Exploring a minibinder for an Hfq-related protein

Target, an Hfq-related domain-containing protein from Synechococcales: MDAAGFDPTLPGFRLIQSWMREKRVLSIELVDGRRLDGRLDWQDPEYLALRRDESIDPILIARRAVITVRPLI

Starting binder, a 91-residue miniprotein: SLNKILKFLRKNFSKRAFEFRVKALFVSVEDFKEEVRRLKKKLSEKDLYKLMREWVKNFVSSTMPPSKKREIYLKLVSEYMKEVLEEVIGE

Folding the sequences together gives this model.
């Protein structure tokens, strides 16, 4: 049962929120082996909205397809 | 107030989205309160209100996609956070 896999009371939500506030560039590893880099515009239970270019709409990444989220150094 | 926010979220979103946004709001407001408690010793009230306005924009935009509903939510959260800030300043 993965219903509790996205719970804002757990530290992951707050950490990702802090990274968005800091405008960090994040690297997102997907289950198919692809990696996408960018800033997150927003997050909700189903999606991470990754902005790779300020002049175009963000890519919606399904949370269930994500393995890791990490800031770049 | 908080009740207006809860009614709005319940009316306009699925159960899953409602629960997410309520929990996100409570956790984030507590973090904001702690930050204000730390900063009120160093910042003017004018600067604290600026901090609150920026916090509201960032919280709303980072937890809800762009929409007319998001604009309404922004107004409701702004009114609530003004009450929260004034309460913490008066401690």
């Amino acid at each position: 049962m993965d219903a509790a896999g996205f719970d804002p009371t757990l530290p992951g939500f707050r950490l990702i929120q802090s990274w968005m506030r800091e405008k960090r560039v994040l690297s997102i590893e997907l289950v198919d082996g692809r990696r996408l880099d960018g800033r997150l515009d927003w997050q909700d239970p189903e999606y991470l909205a990754l902005r790779r270019d300020e002049s175009i709409d963000p890519i919606l990444i399904a949370r269930r397809a994500v393995i890791t989220v990490r800031p770049l150094i | 107030s908080l009740n207006k926010i809860l009614k709005f979220l319940r009316k306009n979103f699925s159960k899953r989205a409602f629960e997410f946004r309520v929990k996100a709001l409570f956790v984030s407001v507590e973090d904001f309160k702690e930050e204000v408690r730390r900063l009120k010793k160093k910042l003017s009230e004018k600067d604290l209100y600026k901090l609150m306005r920026e916090w509201v924009k960032n919280f709303v935009s980072s937890t809800m996609p762009p929409s007319k509903k998001r604009e309404i939510y922004l107004k409701l959260v702004s009114e609530y956070m003004k009450e929260v800030l004034e309460e913490v300043i008066g401690e």

The target's site has a largely nonpolar patch (Phe6, Pro8, Phe13, Pro45), a helix bearing Arg14, Gln17, Met20 and Arg21, and a strand bearing Trp42, Gln43 and Asp44. The binder approaches mainly with its second and third helices. All structures and binding effects here are computed, and none is measured. Each variant is compared with the parent sequence, the best design so far. Mutations are always in the binder.

1. In a binder loop, Pro65 rests on target Trp42 and Pro66 grazes it. Is binding lower or higher after Pro65 to Phe and Pro66 to Val? Prediction: much lower. No reliable bound arrangement emerges. The rigid prolines may shape this loop, though their roles cannot be separated.

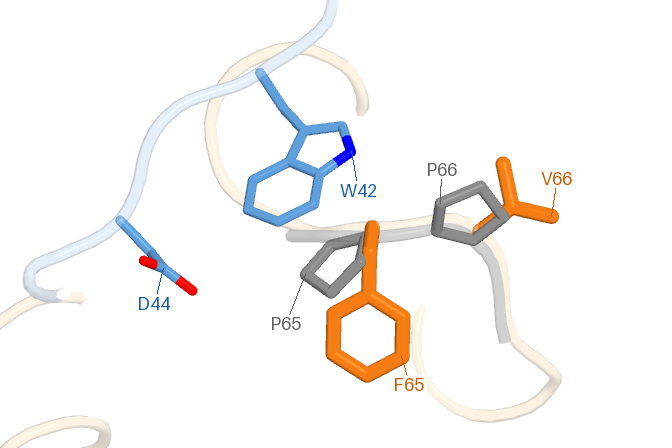
Pro65 to Phe and Pro66 to Val near target Trp42 and Asp44, with old side chains gray, new ones orange and target residues blue. These views use one predicted model apiece and draw its polar contacts as dashes; the text follows the consensus of the predictions, so the two can differ.

2. On the second helix, Lys23 lies against target Pro8 and Thr9, and Val27 against Thr9 and Arg14. What affinity change is expected from Lys23 to Tyr with Val27 to Trp? Prediction: a decrease. Tyr23 keeps both contacts, but Trp27 loses Thr9. Binder Phe20 gains Gln43, yet it and Ala24 leave Pro8, and Thr63 leaves Phe13. The added bulk may unseat the helix.

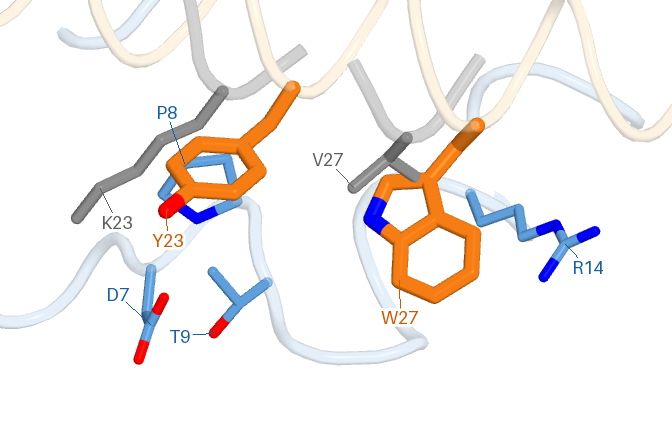
Lys23 to Tyr and Val27 to Trp beside target Asp7, Pro8, Thr9 and Arg14.

3. Glu45, on the third helix, has no lasting target contact. Does Glu45 to Lys make a poorer binder? Prediction: no, an equivalent one. The lysine also stays clear of the target, which probably explains why reversing the charge matters little.

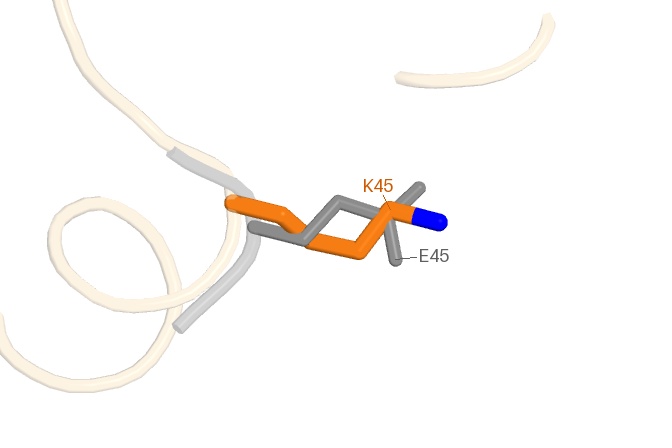
Glu45 to Lys, with no target residue close enough to draw.

4. Ser62, on the third helix, hydrogen-bonds to target Gln17, touches Met20 and shares a backbone hydrogen bond with Gln43. Which way does binding move with Ser62 to Asn? Prediction: sharply downward. Asn62 keeps the last two contacts but loses the Gln17 bond, and binder Arg16 lets go of Pro45. The longer amide probably cannot reproduce the small hydroxyl's geometry.

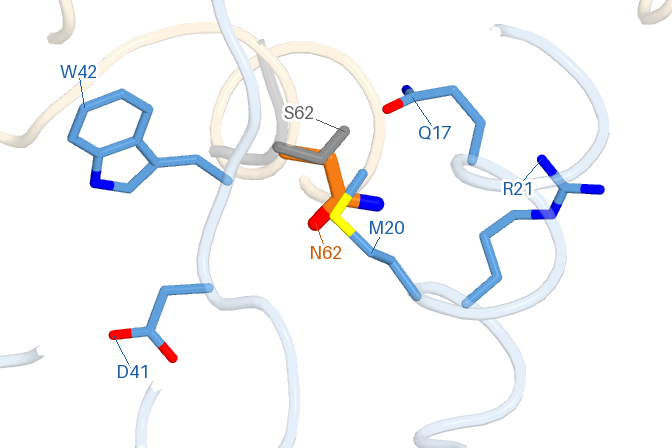
Ser62 to Asn among target Gln17, Met20, Arg21 and Trp42.

5. Phe20, on the second helix, nestles among target Phe6, Pro8, Phe13, Asp44 and Pro45. Ala17 brushes Pro45, and Asn58 brushes target Arg21. Could Ala17 to Glu, Phe20 to Ile and Asn58 to Leu cost the binder some grip? Prediction: yes, a great deal. The model finds no convincing placement. Losing the ring or adding negative charge near target Asp44 and Glu46 could each contribute.

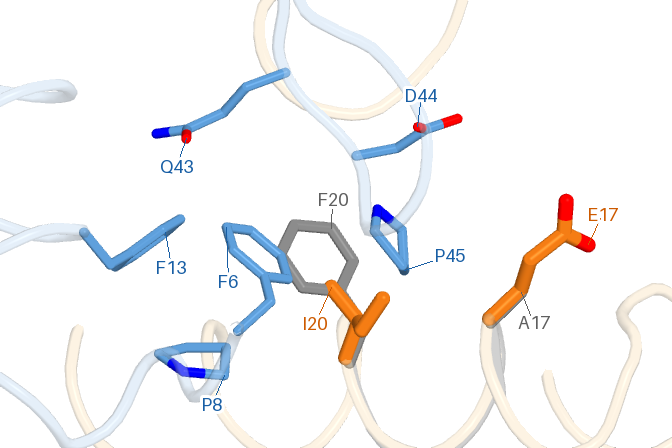
Phe20 to Ile and Ala17 to Glu, overlaid on the parent's pose near target Phe6, Pro8, Phe13, Asp44 and Pro45.

6. Phe20 occupies that same patch, while Tyr73, on the fourth helix, makes no steady target contact. Is binding lower or higher after Phe20 to Trp and Tyr73 to Leu? Prediction: much lower. Again the placement is uncertain. The larger ring may fit badly here, or losing Tyr73 may disturb the binder's fold.

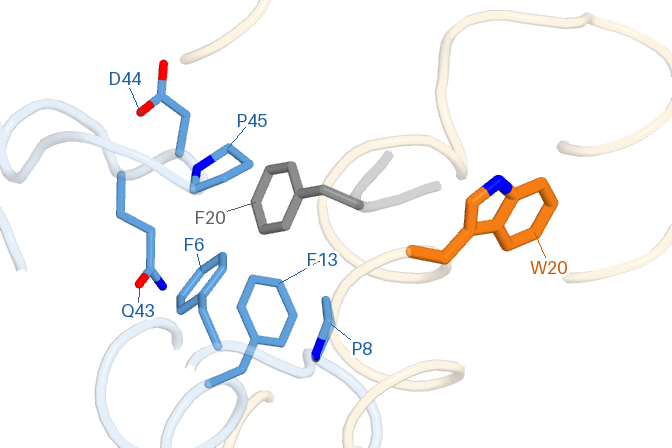
Phe20 to Trp, overlaid on the parent's pose near target Phe6, Pro8, Phe13 and Pro45.

7. Ala24, one turn from Phe20, touches target Pro8 and Phe13. What affinity change is expected from Ala24 to Trp? Prediction: an increase. Trp24 keeps both contacts and reaches Gln17. Covering more surface apparently outweighs binder Arg16 leaving Pro45 and Lys23 leaving Thr9. This variant becomes the parent sequence.

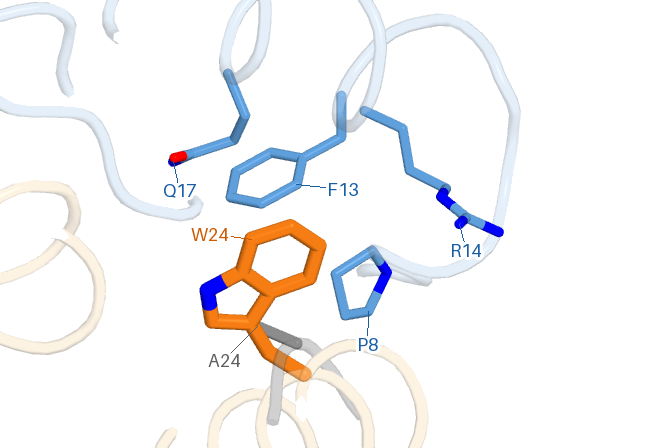
Ala24 to Trp beside target Pro8, Phe13, Arg14 and Gln17.

8. Phe20, now beside Trp24, still meets target Phe6, Pro8, Phe13, Asp44 and Pro45. Does Phe20 to Trp alone make a poorer binder? Prediction: yes, a poorer one. Trp20 loses Phe13 and Asp44, perhaps because two neighboring tryptophans compete for space.

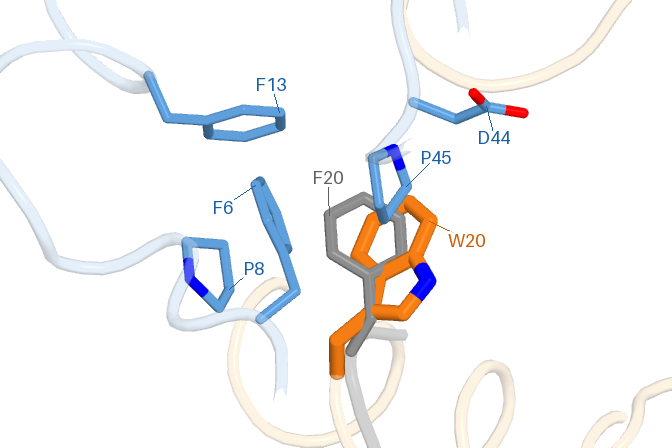
Phe20 to Trp near target Phe6, Pro8, Phe13, Asp44 and Pro45.

9. Neither binder Arg21, on the second helix, nor Asn58, on the third, steadily touches the target in this parent. Which way does binding move with Arg21 to Tyr and Asn58 to Phe? Prediction: essentially neither way. Phe58 settles against target Met20 and Arg21, Tyr21 skims Asp44, and Trp24 gains Arg14. These contacts do not explain the lack of benefit, and the parent stays.

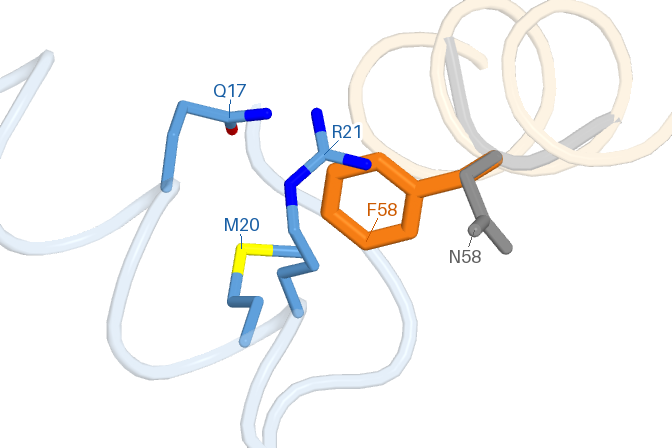
Asn58 to Phe beside target Gln17, Met20 and Arg21.

10. Phe20 sits in the nonpolar patch, whereas Phe26, on the same helix, has no lasting target contact. Could Phe20 to Trp with Phe26 to Leu loosen the grip? Prediction: yes, it loosens. Trp20 again misses target Phe13 and Asp44, and Leu26 adds no contact, so the poor fit seems to persist.

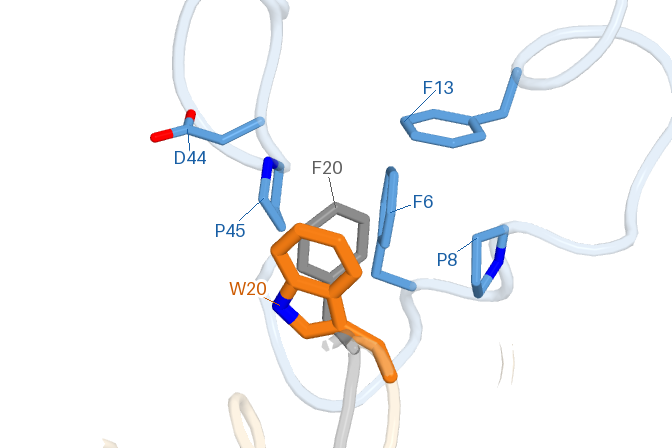
Phe20 to Trp beside target Phe6, Pro8, Phe13, Asp44 and Pro45.

11. Asn58 has no steady target partner, nor does Ser78 on the fourth helix. Is binding lower or higher after Asn58 to Phe and Ser78 to Lys? Prediction: higher. Phe58 lies against target Met20 and Arg21, whose long side chains suit an aromatic ring, while Lys78 stays clear. Phe58 brought no net gain when paired with Tyr21, so it cannot take sole credit. Both mutations enter the parent sequence.

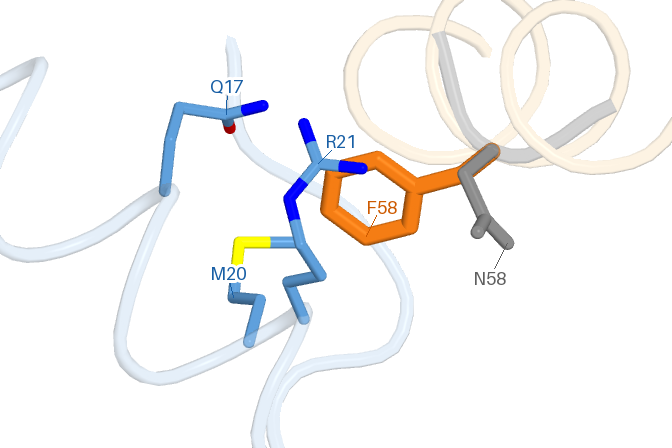
Asn58 to Phe near target Gln17, Met20 and Arg21.

12. Phe20 now touches target Phe6, Pro8, Phe13 and Pro45. What affinity change is expected from Phe20 to Trp in this parent? Prediction: a decrease. Trp20 holds Phe13 this time but loses Phe6. Trp24 may still be crowding it.

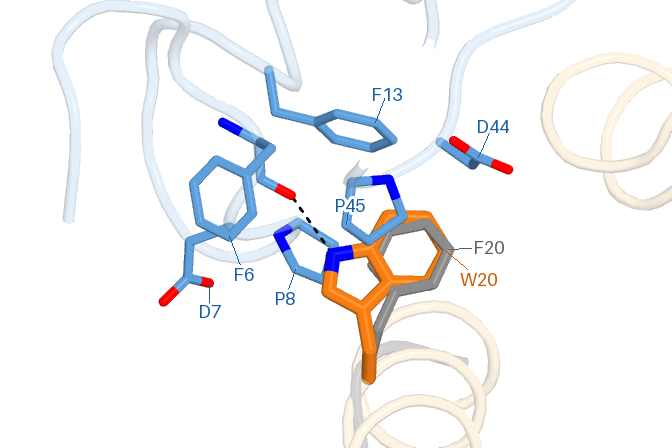
Phe20 to Trp among target Phe6, Asp7, Pro8, Phe13, Asp44 and Pro45.

13. Phe20 has those same four partners, Trp24 touches target Pro8, Phe13 and Gln17, and binder Arg21 has no steady contact. Do Phe20 to Trp, Arg21 to Tyr and Trp24 to Ala make a poorer binder? Prediction: no, a better one. Trp20 gives up Phe6 but spans Pro8, Phe13, Gln43, Asp44 and Pro45, while Ala24 keeps Pro8 and Phe13. Tyr21 and Ala17 meet Pro45, and Lys23 regains Thr9 and forms a salt bridge with Asp7. Shrinking residue 24 may make room for Trp20. That pairing fared badly in variant 6, however, so the surrounding sequence probably matters too. All three mutations join the parent sequence.

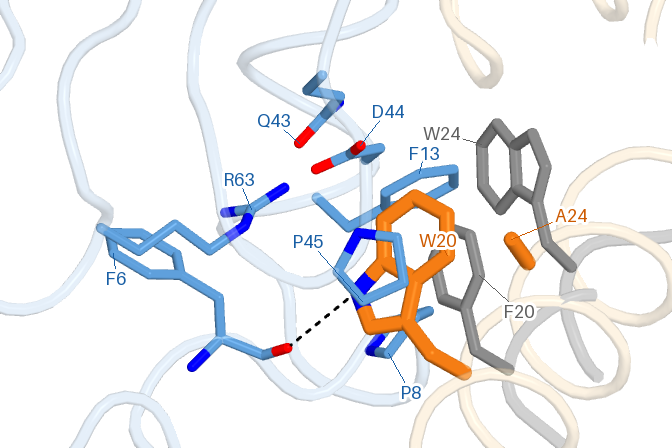
Phe20 to Trp and Trp24 to Ala near target Pro8, Phe13, Gln43, Asp44 and Pro45.

14. Ala17, on the second helix, rests on target Pro45. Which way does binding move with Ala17 to Arg? Prediction: no clear movement. Arg17 keeps Pro45 and forms salt bridges with Asp44 and Glu46, and binder Glu35 pairs with target Arg21, but Trp20 loses Gln43. Exposed salt bridges often barely repay the cost of shedding water, which may apply here. The parent stays.

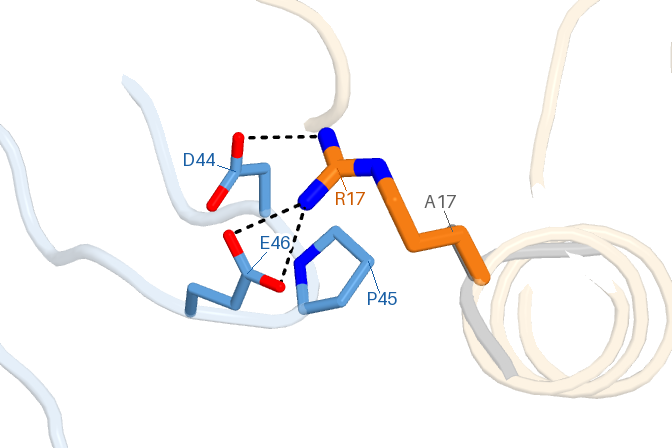
Ala17 to Arg beside target Asp44, Pro45 and Glu46.

15. Thr63, on the third helix, leans on target Phe13. Could Thr63 to Asp cost the binder some grip? Prediction: yes, severely. No dependable complex is modelled. Aspartate lacks threonine's methyl group and would probably bury a charge against the nonpolar ring.

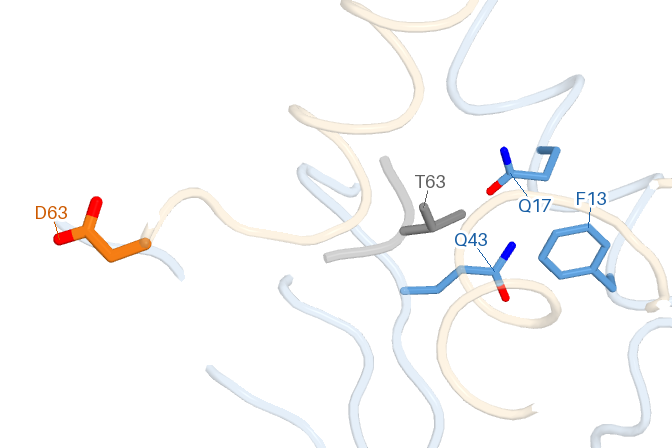
Thr63 to Asp, overlaid on the parent's pose near target Phe13, Gln17 and Gln43.

16. Lys42, on the second helix, makes no steady target contact. Is binding lower or higher after Lys42 to Ser? Prediction: much lower. Ser42 makes none either, yet the binder shifts. Trp20 leaves target Phe13 and picks up Asp2, Ala3 and Ala4, Arg16 loses its salt bridge with Glu46, and Ala17 leaves Pro45. The cause is unclear, though serine may weaken the helix.

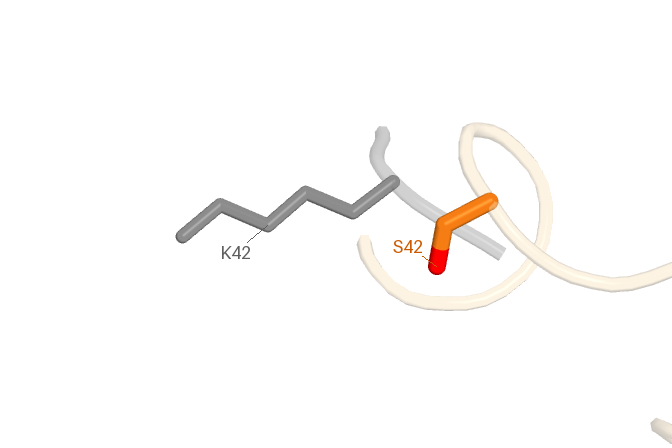
Lys42 to Ser, with no target residue near enough to show.

The best design overall is variant 13: SLNKILKFLRKNFSKRAFEWYVKALFVSVEDFKEEVRRLKKKLSEKDLYKLMREWVKFFVSSTMPPSKKREIYLKLVKEYMKEVLEEVIGE

It differs from the start by Phe20 to Trp, Arg21 to Tyr, Asn58 to Phe and Ser78 to Lys. It is predicted to bind far better, with a confidently modelled interface.

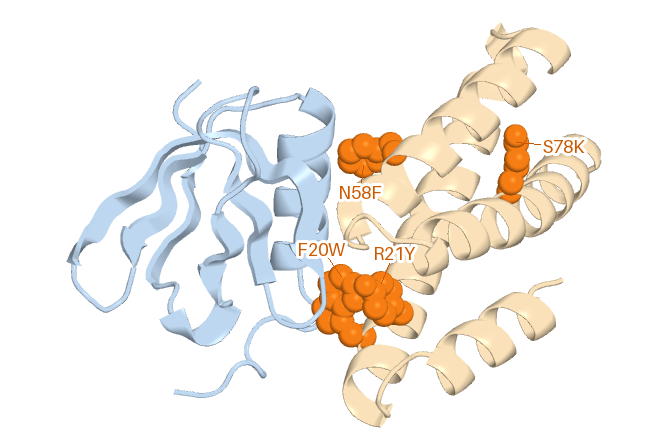
The final complex, with the target pale blue, the binder pale orange and side chains that differ from the start as orange spheres.

For this target, the predictions favor an aromatic ring at binder position 20, covering target Pro8, Phe13 and Pro45, with tryptophan at 20 or 24 but not both. The best combination has Trp20, a small Ala24, Tyr21 on Pro45 and Phe58 against target Met20 and Arg21. Around that center, binder Arg16, Lys23 and Asp31 pair with target Glu46, Asp7 and Arg14, although extra salt bridges from position 17 bring no predicted gain.

The predictions also favor keeping the small hydroxyl of Ser62 for target Gln17, uncharged Thr63 against Phe13, and the two loop prolines over Trp42. They argue against enlarging binder positions 23 and 27 together, and against assuming that a residue away from the interface, such as Lys42, is free to change.